The target is a bacterial methyltransferase type 11 domain-containing protein.

Target sequence: MDWHSWHGDYDVPDSWLARRLAVVQEQIRTALDACPPGPLTVVSLCAGEGSDLLEVLPTHPRRDDVRARLVELDPRSTAVAEESIRVAGLTGVEVVEGDAALVDHYQDLVPADVVLVCGVFGNIVDADIERTVDTCRQLTKSGGTVIWTRHRGEPDLVPTICRWFEEREFDRVWLSDPEAGFGVGVHRLTGRPDPLKLARSMFVFAGYEQLGG

Starting minibinder sequence: MMTKEEVEEAFKAAVESGKVKFIQKVKSELNKVYAEAEKAAGENPTPELEELLDALYYATKYLRDYL

A model of the two together, with the target as the first chain:
Amino acid sequence: MDWHSWHGDYDVPDSWLARRLAVVQEQIRTALDACPPGPLTVVSLCAGEGSDLLEVLPTHPRRDDVRARLVELDPRSTAVAEESIRVAGLTGVEVVEGDAALVDHYQDLVPADVVLVCGVFGNIVDADIERTVDTCRQLTKSGGTVIWTRHRGEPDLVPTICRWFEEREFDRVWLSDPEAGFGVGVHRLTGRPDPLKLARSMFVFAGYEQLGG
Amino acid sequence: MMTKEEVEEAFKAAVESGKVKFIQKVKSELNKVYAEAEKAAGENPTPELEELLDALYYATKYLRDYL
């Protein structure tokens, strides 16, 4: 069995995951375009292989303005992300092999212009989703953007997540159509960032406890 | 061993039924197997064990990405 061909599901134009990735990538492009001139920062929680950001940056006009940190616990995923960064010459981008739930990993890049919370909200319990949304008040610059994803399976929590952001001085910039079958949301902080509280954990990511084992 | 087509069919059925908890359960069990396989493989896995580890990585990645 050749698992390389199976891994190519993201290369199939009409696959569900490829469509969601394309949507996330378009929202990343838009968010970067909208950032003020000059240096900007991006943080990515549970970045995986970094396909969302690392497939956008190499050809994006703002690539040389970006300092980014991708935090991911799975060393196979971090190795893929690091190779992508090296090949593309993205000198402002780094990968940290670590627990993305720990706020400390982000402290020198936050409040950030763009916060990526993709592939997270379906992998943590509801209380941790709300805590993570609350913590985005600390991670996000005034006028900065959070891009996030979640499945829409029953119960569909996407409307609730939007409400949680919007109760915390985020405005909805964009939301995927319910008929798309996936949730991708974009929120912009209109208020001031909260002070960063170190030594705090936002969530427990389901399955990561086995990797430490 | 599950083929790519078998994994895709199982996920389609779970999505159509709205049984996200089933998907989460499968991810949890595969992560346990993945961790055990990595521990058993050590630093010098055989080619066959490397292929198994790759399969487990991509299966768990797919489930994680879905959610």

All structures and binding changes here are computed predictions, not laboratory measurements.

The first variant puts tryptophan in place of both Glu51 and Leu67 of the binder. Glu51 grazes target Met1 and Trp3, while the terminal Leu67 rests against target Gly122, Asn123 and His151, sharing a backbone hydrogen bond with His151. The pair is predicted to render the binder far less sticky toward the target. No reliable pose emerges. An indole may be too bulky for the leucine's site, though neither mutation is tested alone.

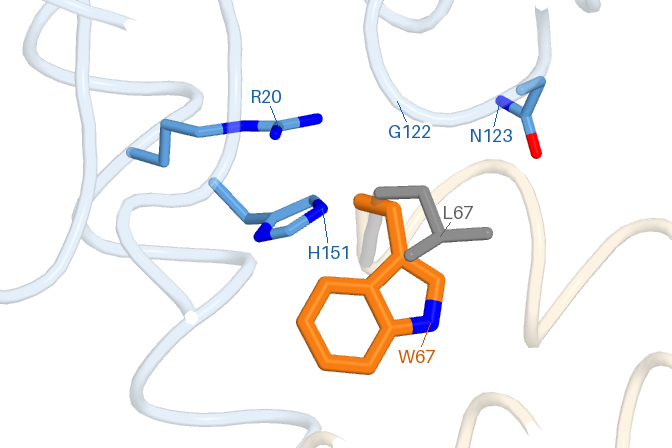
Tryptophan (orange) in place of binder Leu67 (gray), with target Arg20, Gly122, Asn123 and His151 (blue). These views use one predicted model apiece and draw its polar contacts as dashes; a bond that most other predictions lack is treated as absent in the text.

Next comes histidine in place of Asp65, a third-helix residue that hydrogen-bonds to target Tyr10 and, through its backbone, to Arg20. The prediction marks this variant as strongly affinity-lowering. Its placement on the target is uncertain, but a small carboxylate plausibly suits the nearby hydroxyl and arginine better than an imidazole does.

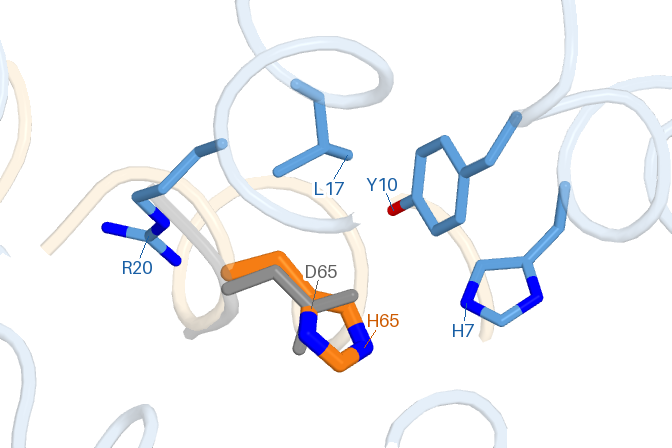
Histidine in place of binder Asp65, with target His7, Tyr10, Leu17 and Arg20.

Aspartate in place of Glu38 is paired with tryptophan in place of Tyr57. Glu38 brushes target Arg76, and Tyr57 hydrogen-bonds to target Glu49 and Ser77 while lying against Asp74 and Arg76. Modelled engagement with the target fades. The pose shifts, and Asp38 has no lasting contact. Trp57 keeps the packing but bonds to target Asp74 instead, so losing the tyrosine hydroxyl may contribute.

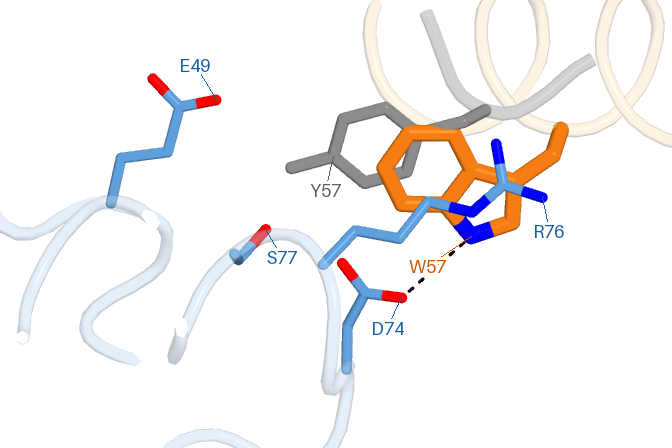
Tryptophan in place of binder Tyr57, with target Glu49, Asp74, Arg76 and Ser77.

The parent sequence, still the starting one, receives tryptophan in place of Met2, which has no stable target contact, and threonine in place of Gln24, which just reaches target Gly122. These are predicted to leave the binder about as sticky as before. Neither new residue settles against the target, so little seems to be gained or lost.

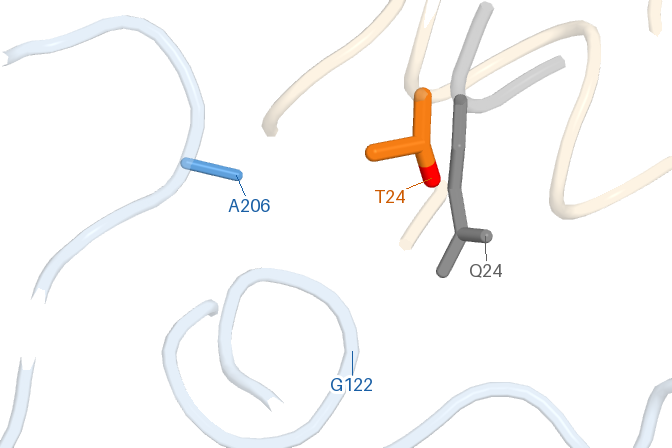
Threonine in place of binder Gln24, with target Gly122 and Ala206.

Tryptophan in place of the peripheral Glu51 returns, now with methionine in place of Tyr57, the partner of target Glu49 and Ser77. This variant is computed to be affinity-lowering. The complex is too uncertain for contacts to be read. Methionine lacks tyrosine's ring and hydroxyl, a plausible cost, although Trp51 may share the blame.

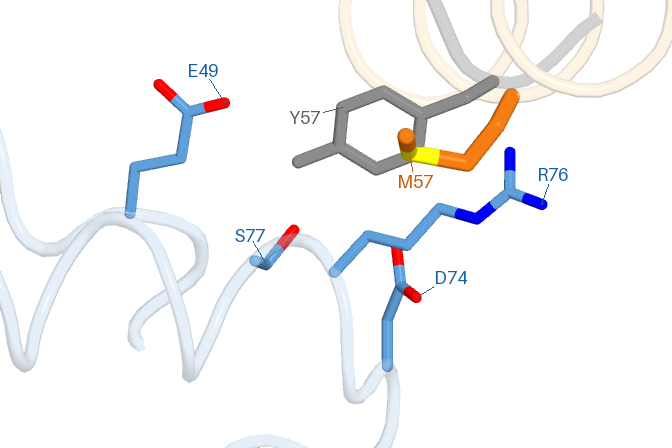
Methionine in place of binder Tyr57, with target Glu49, Asp74, Arg76 and Ser77.

Histidine in place of Asn31, which lies on target Gly207, accompanies asparagine in place of Arg64. That arginine forms a salt bridge with target Glu72, leans on Phe205, and hydrogen-bonds with Cys46, Asn123 and Tyr208. Predicted engagement weakens. No dependable pose results. Asparagine is probably too short to span the arginine's network, but the effect of His31 cannot be separated.

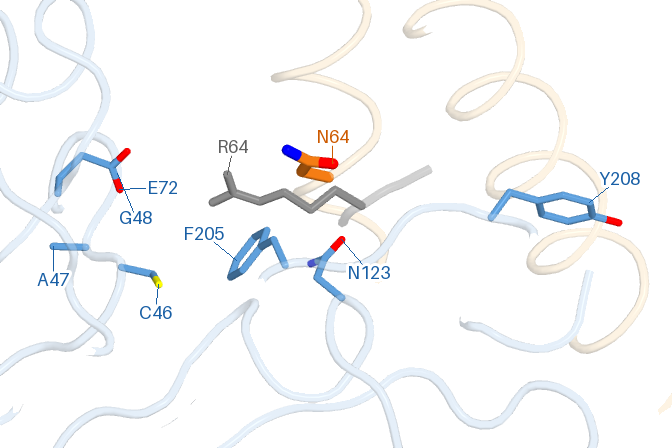
Asparagine in place of binder Arg64, with target Cys46, Glu72, Asn123, Phe205 and Tyr208.

Another variant has aspartate in place of Glu51, near target Met1 and Trp3, and leucine in place of Lys61, which rests on target His7 and Glu49. The binder's expected stickiness hardly changes. Asp51 makes no firm contact, while Leu61 still meets target Glu49, suggesting that packing matters more than charge here.

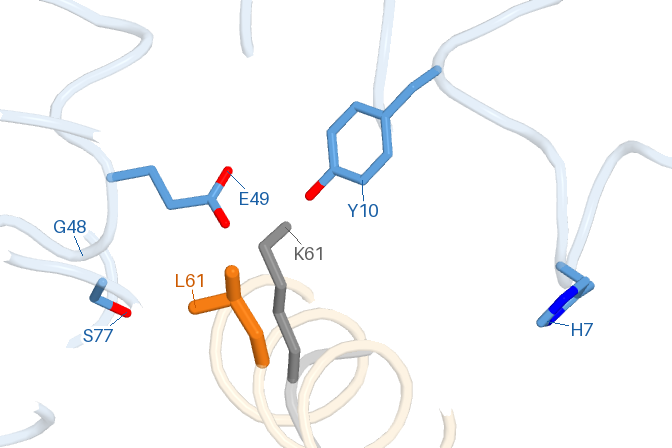
Leucine in place of binder Lys61, with target His7, Tyr10, Gly48, Glu49 and Ser77.

Methionine in place of Asp65 and histidine in place of Leu67 alter the residues facing target Tyr10 and Arg20, and Gly122, Asn123 and His151, respectively. The calculation annotates this variant as sharply affinity-lowering. The binder finds no well-defined position. Removing the carboxylate and making the terminal side chain polar could each be responsible.

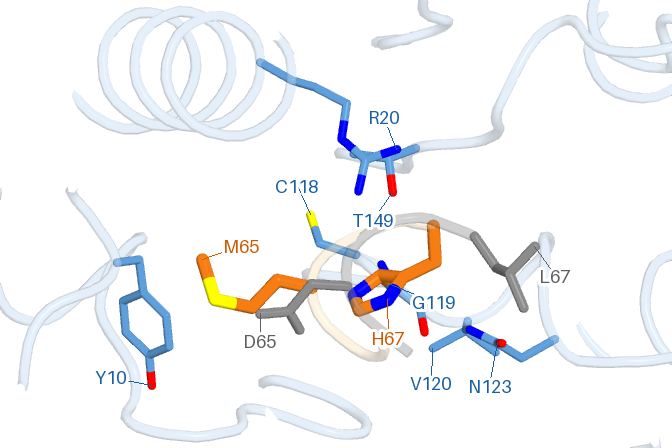
Histidine in place of binder Leu67 and methionine in place of Asp65, with target Tyr10, Arg20, Gly119 and Asn123.

Phenylalanine goes in place of Val15, a first-helix residue without a regular target partner, and leucine in place of Glu38, which skims target Arg76 from the second helix. Modelled engagement intensifies, and this becomes the parent sequence. Phe15 lies against target His151, and Leu38 lightly touches Pro75, Arg76 and Leu211. Binder Tyr34 also gains a hydrogen bond to target Asp74 and packing against Asp74 and Arg76. Added hydrophobic surface at either site may be the cause.

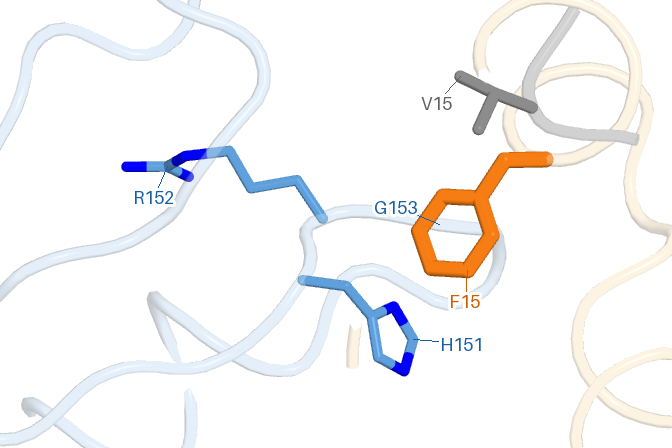
Phenylalanine in place of binder Val15, with target His151, Arg152 and Gly153.

Arginine in place of Lys27 changes a second-helix residue that hydrogen-bonds to target Asn123 and the Ala206 backbone. In the prediction, this renders the binder neither appreciably more nor less sticky. Arg27 keeps those bonds and adds packing on Asn123, so the two long, basic side chains appear interchangeable.

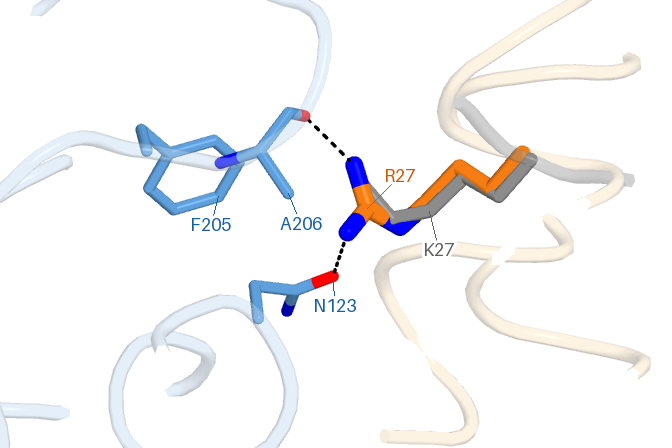
Arginine in place of binder Lys27, with target Asn123, Phe205 and Ala206.

Tryptophan in place of Phe15, which sits on target His151, comes with asparagine in place of Pro45, a loop residue with no settled target contact. The variant is predicted to be affinity-enhancing, and both mutations carry forward. Neither new residue holds a target contact in this model, although binder Ser17 now meets target Glu154. The contacts do not explain the gain.

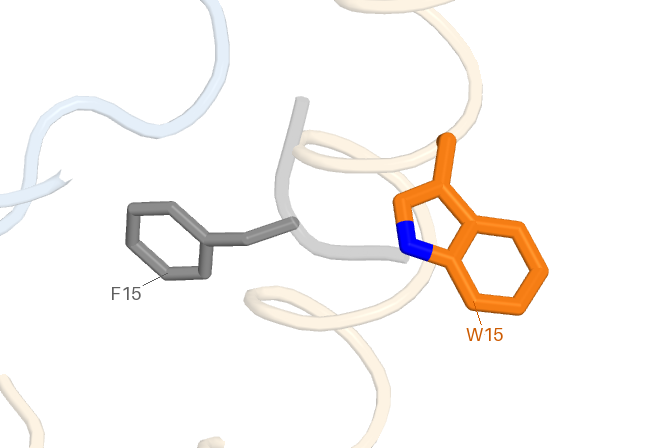
Tryptophan in place of binder Phe15, with the old binder laid onto the new pose and no target residue near enough to draw.

In the third helix, tryptophan in place of Asp54 joins threonine in place of Tyr66. Asp54 forms a salt bridge with target Arg76, and Tyr66 leans on target Trp16. Engagement is expected to fade. Trp54 touches Arg76 without pairing charges, and Thr66 meets target Leu17 instead of Trp16. Either the lost salt bridge or the lost aromatic packing could account for this.

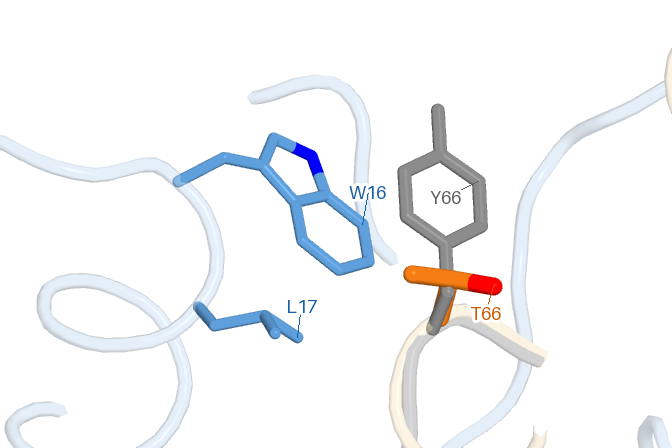
Threonine in place of binder Tyr66, with target Trp16 and Leu17.

Methionine in place of Glu50, currently salt-bridged to target Arg76, is combined with valine in place of Leu67, beside target Gly122, Asn123 and His151. Together they are computed to render the binder much less sticky. No trustworthy pose remains. The shorter, beta-branched valine may fit the leucine's site poorly, though the missing charge at position 50 may also matter.

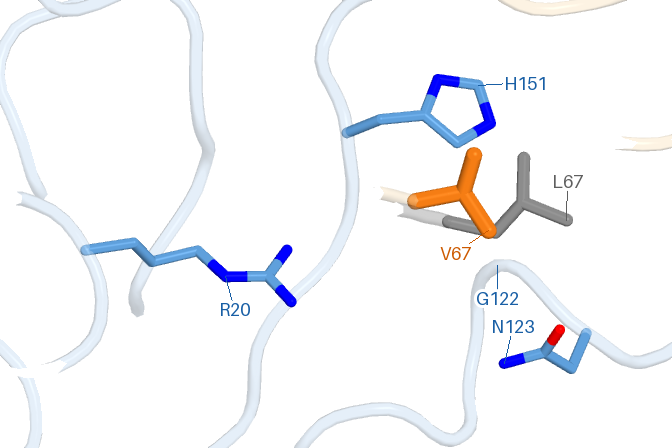
Valine in place of binder Leu67, with target Arg20, Gly122, Asn123 and His151.

Aspartate in place of Lys19 reverses the charge of a loop residue that has no consistent target contact. The prediction marks this variant as strongly affinity-enhancing, and it becomes the parent sequence. Asp19 has no regular partner either, but binder Glu8 now hydrogen-bonds to the backbone of target Met1, and binder Phe11 meets target Trp3. Binder Glu50 loses its salt bridge. The effect seems indirect, perhaps through a change in loop shape or charge balance that helps seat the first helix.

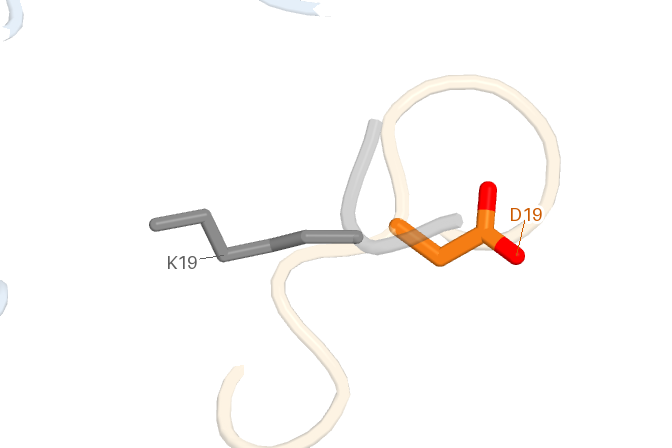
Aspartate in place of binder Lys19, with no target residue near enough to draw.

Serine goes in place of Lys27, which bonds to target Asn123 and Ala206, and tyrosine in place of Lys61, which rests on target Glu49. Predicted engagement remains steady, and the parent sequence is retained. Ser27 only grazes Asn123, while Tyr61 covers target Gly48 and Glu49 and bonds to the latter's backbone. Binder Ser28 gains a hydrogen bond to target Gly207, but binder Arg64 loses its links to target Cys46 and Glu72. Gains and losses may cancel.

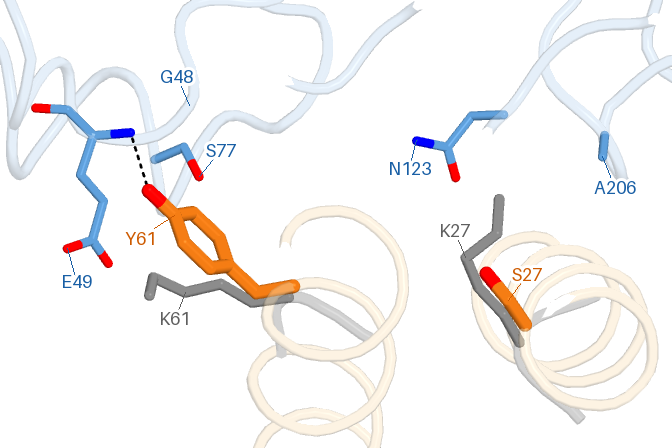
Tyrosine in place of binder Lys61 and serine in place of Lys27, with target Gly48, Glu49, Ser77, Asn123 and Ala206.

The best design overall carries tryptophan in place of Val15, aspartate in place of Lys19, leucine in place of Glu38 and asparagine in place of Pro45. Its predicted binding ranks far above the start, with a confidently modelled interface in which binder Trp15 lies against target Trp6 and Leu17.

Final sequence: MMTKEEVEEAFKAAWESGDVKFIQKVKSELNKVYAEALKAAGENNTPELEELLDALYYATKYLRDYL

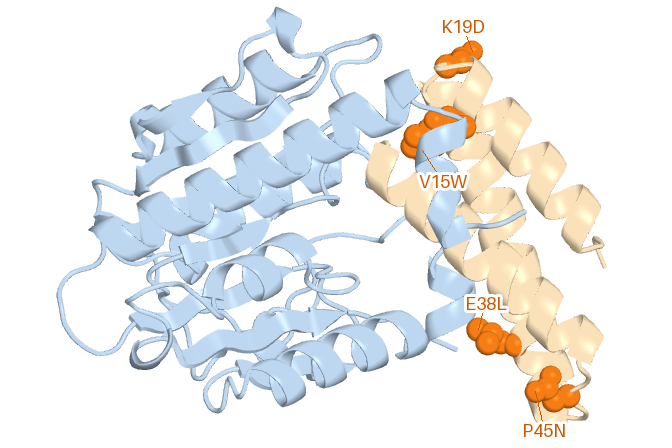
The final complex, with the target pale blue, the binder pale orange and side chains that differ from the start as orange spheres.

Against this target, the predictions favor an interface carried by the binder's third helix and tail. The clearest cases are aspartate at 65, facing target Tyr10 and Arg20, and a medium-sized aliphatic leucine at 67, against target Gly122, Asn123 and His151. They also favor tyrosine at 57 for target Glu49 and Ser77, arginine at 64 for Glu72 and Phe205, an acid at 54 for Arg76, and an aromatic ring at 66 for Trp16. Except at position 65, this evidence comes from paired mutations.

Elsewhere in the binder, the predictions favor aspartate at loop position 19 and, less separably, a large aromatic at 15, leucine at 38 and asparagine at 45. Positions 2, 24, 27 and 61 tolerate the replacements tried. The changes to avoid are removing the acid at 65, altering the size or polarity of Leu67, and giving up the third helix's polar and aromatic partnerships at 54, 57, 64 and 66.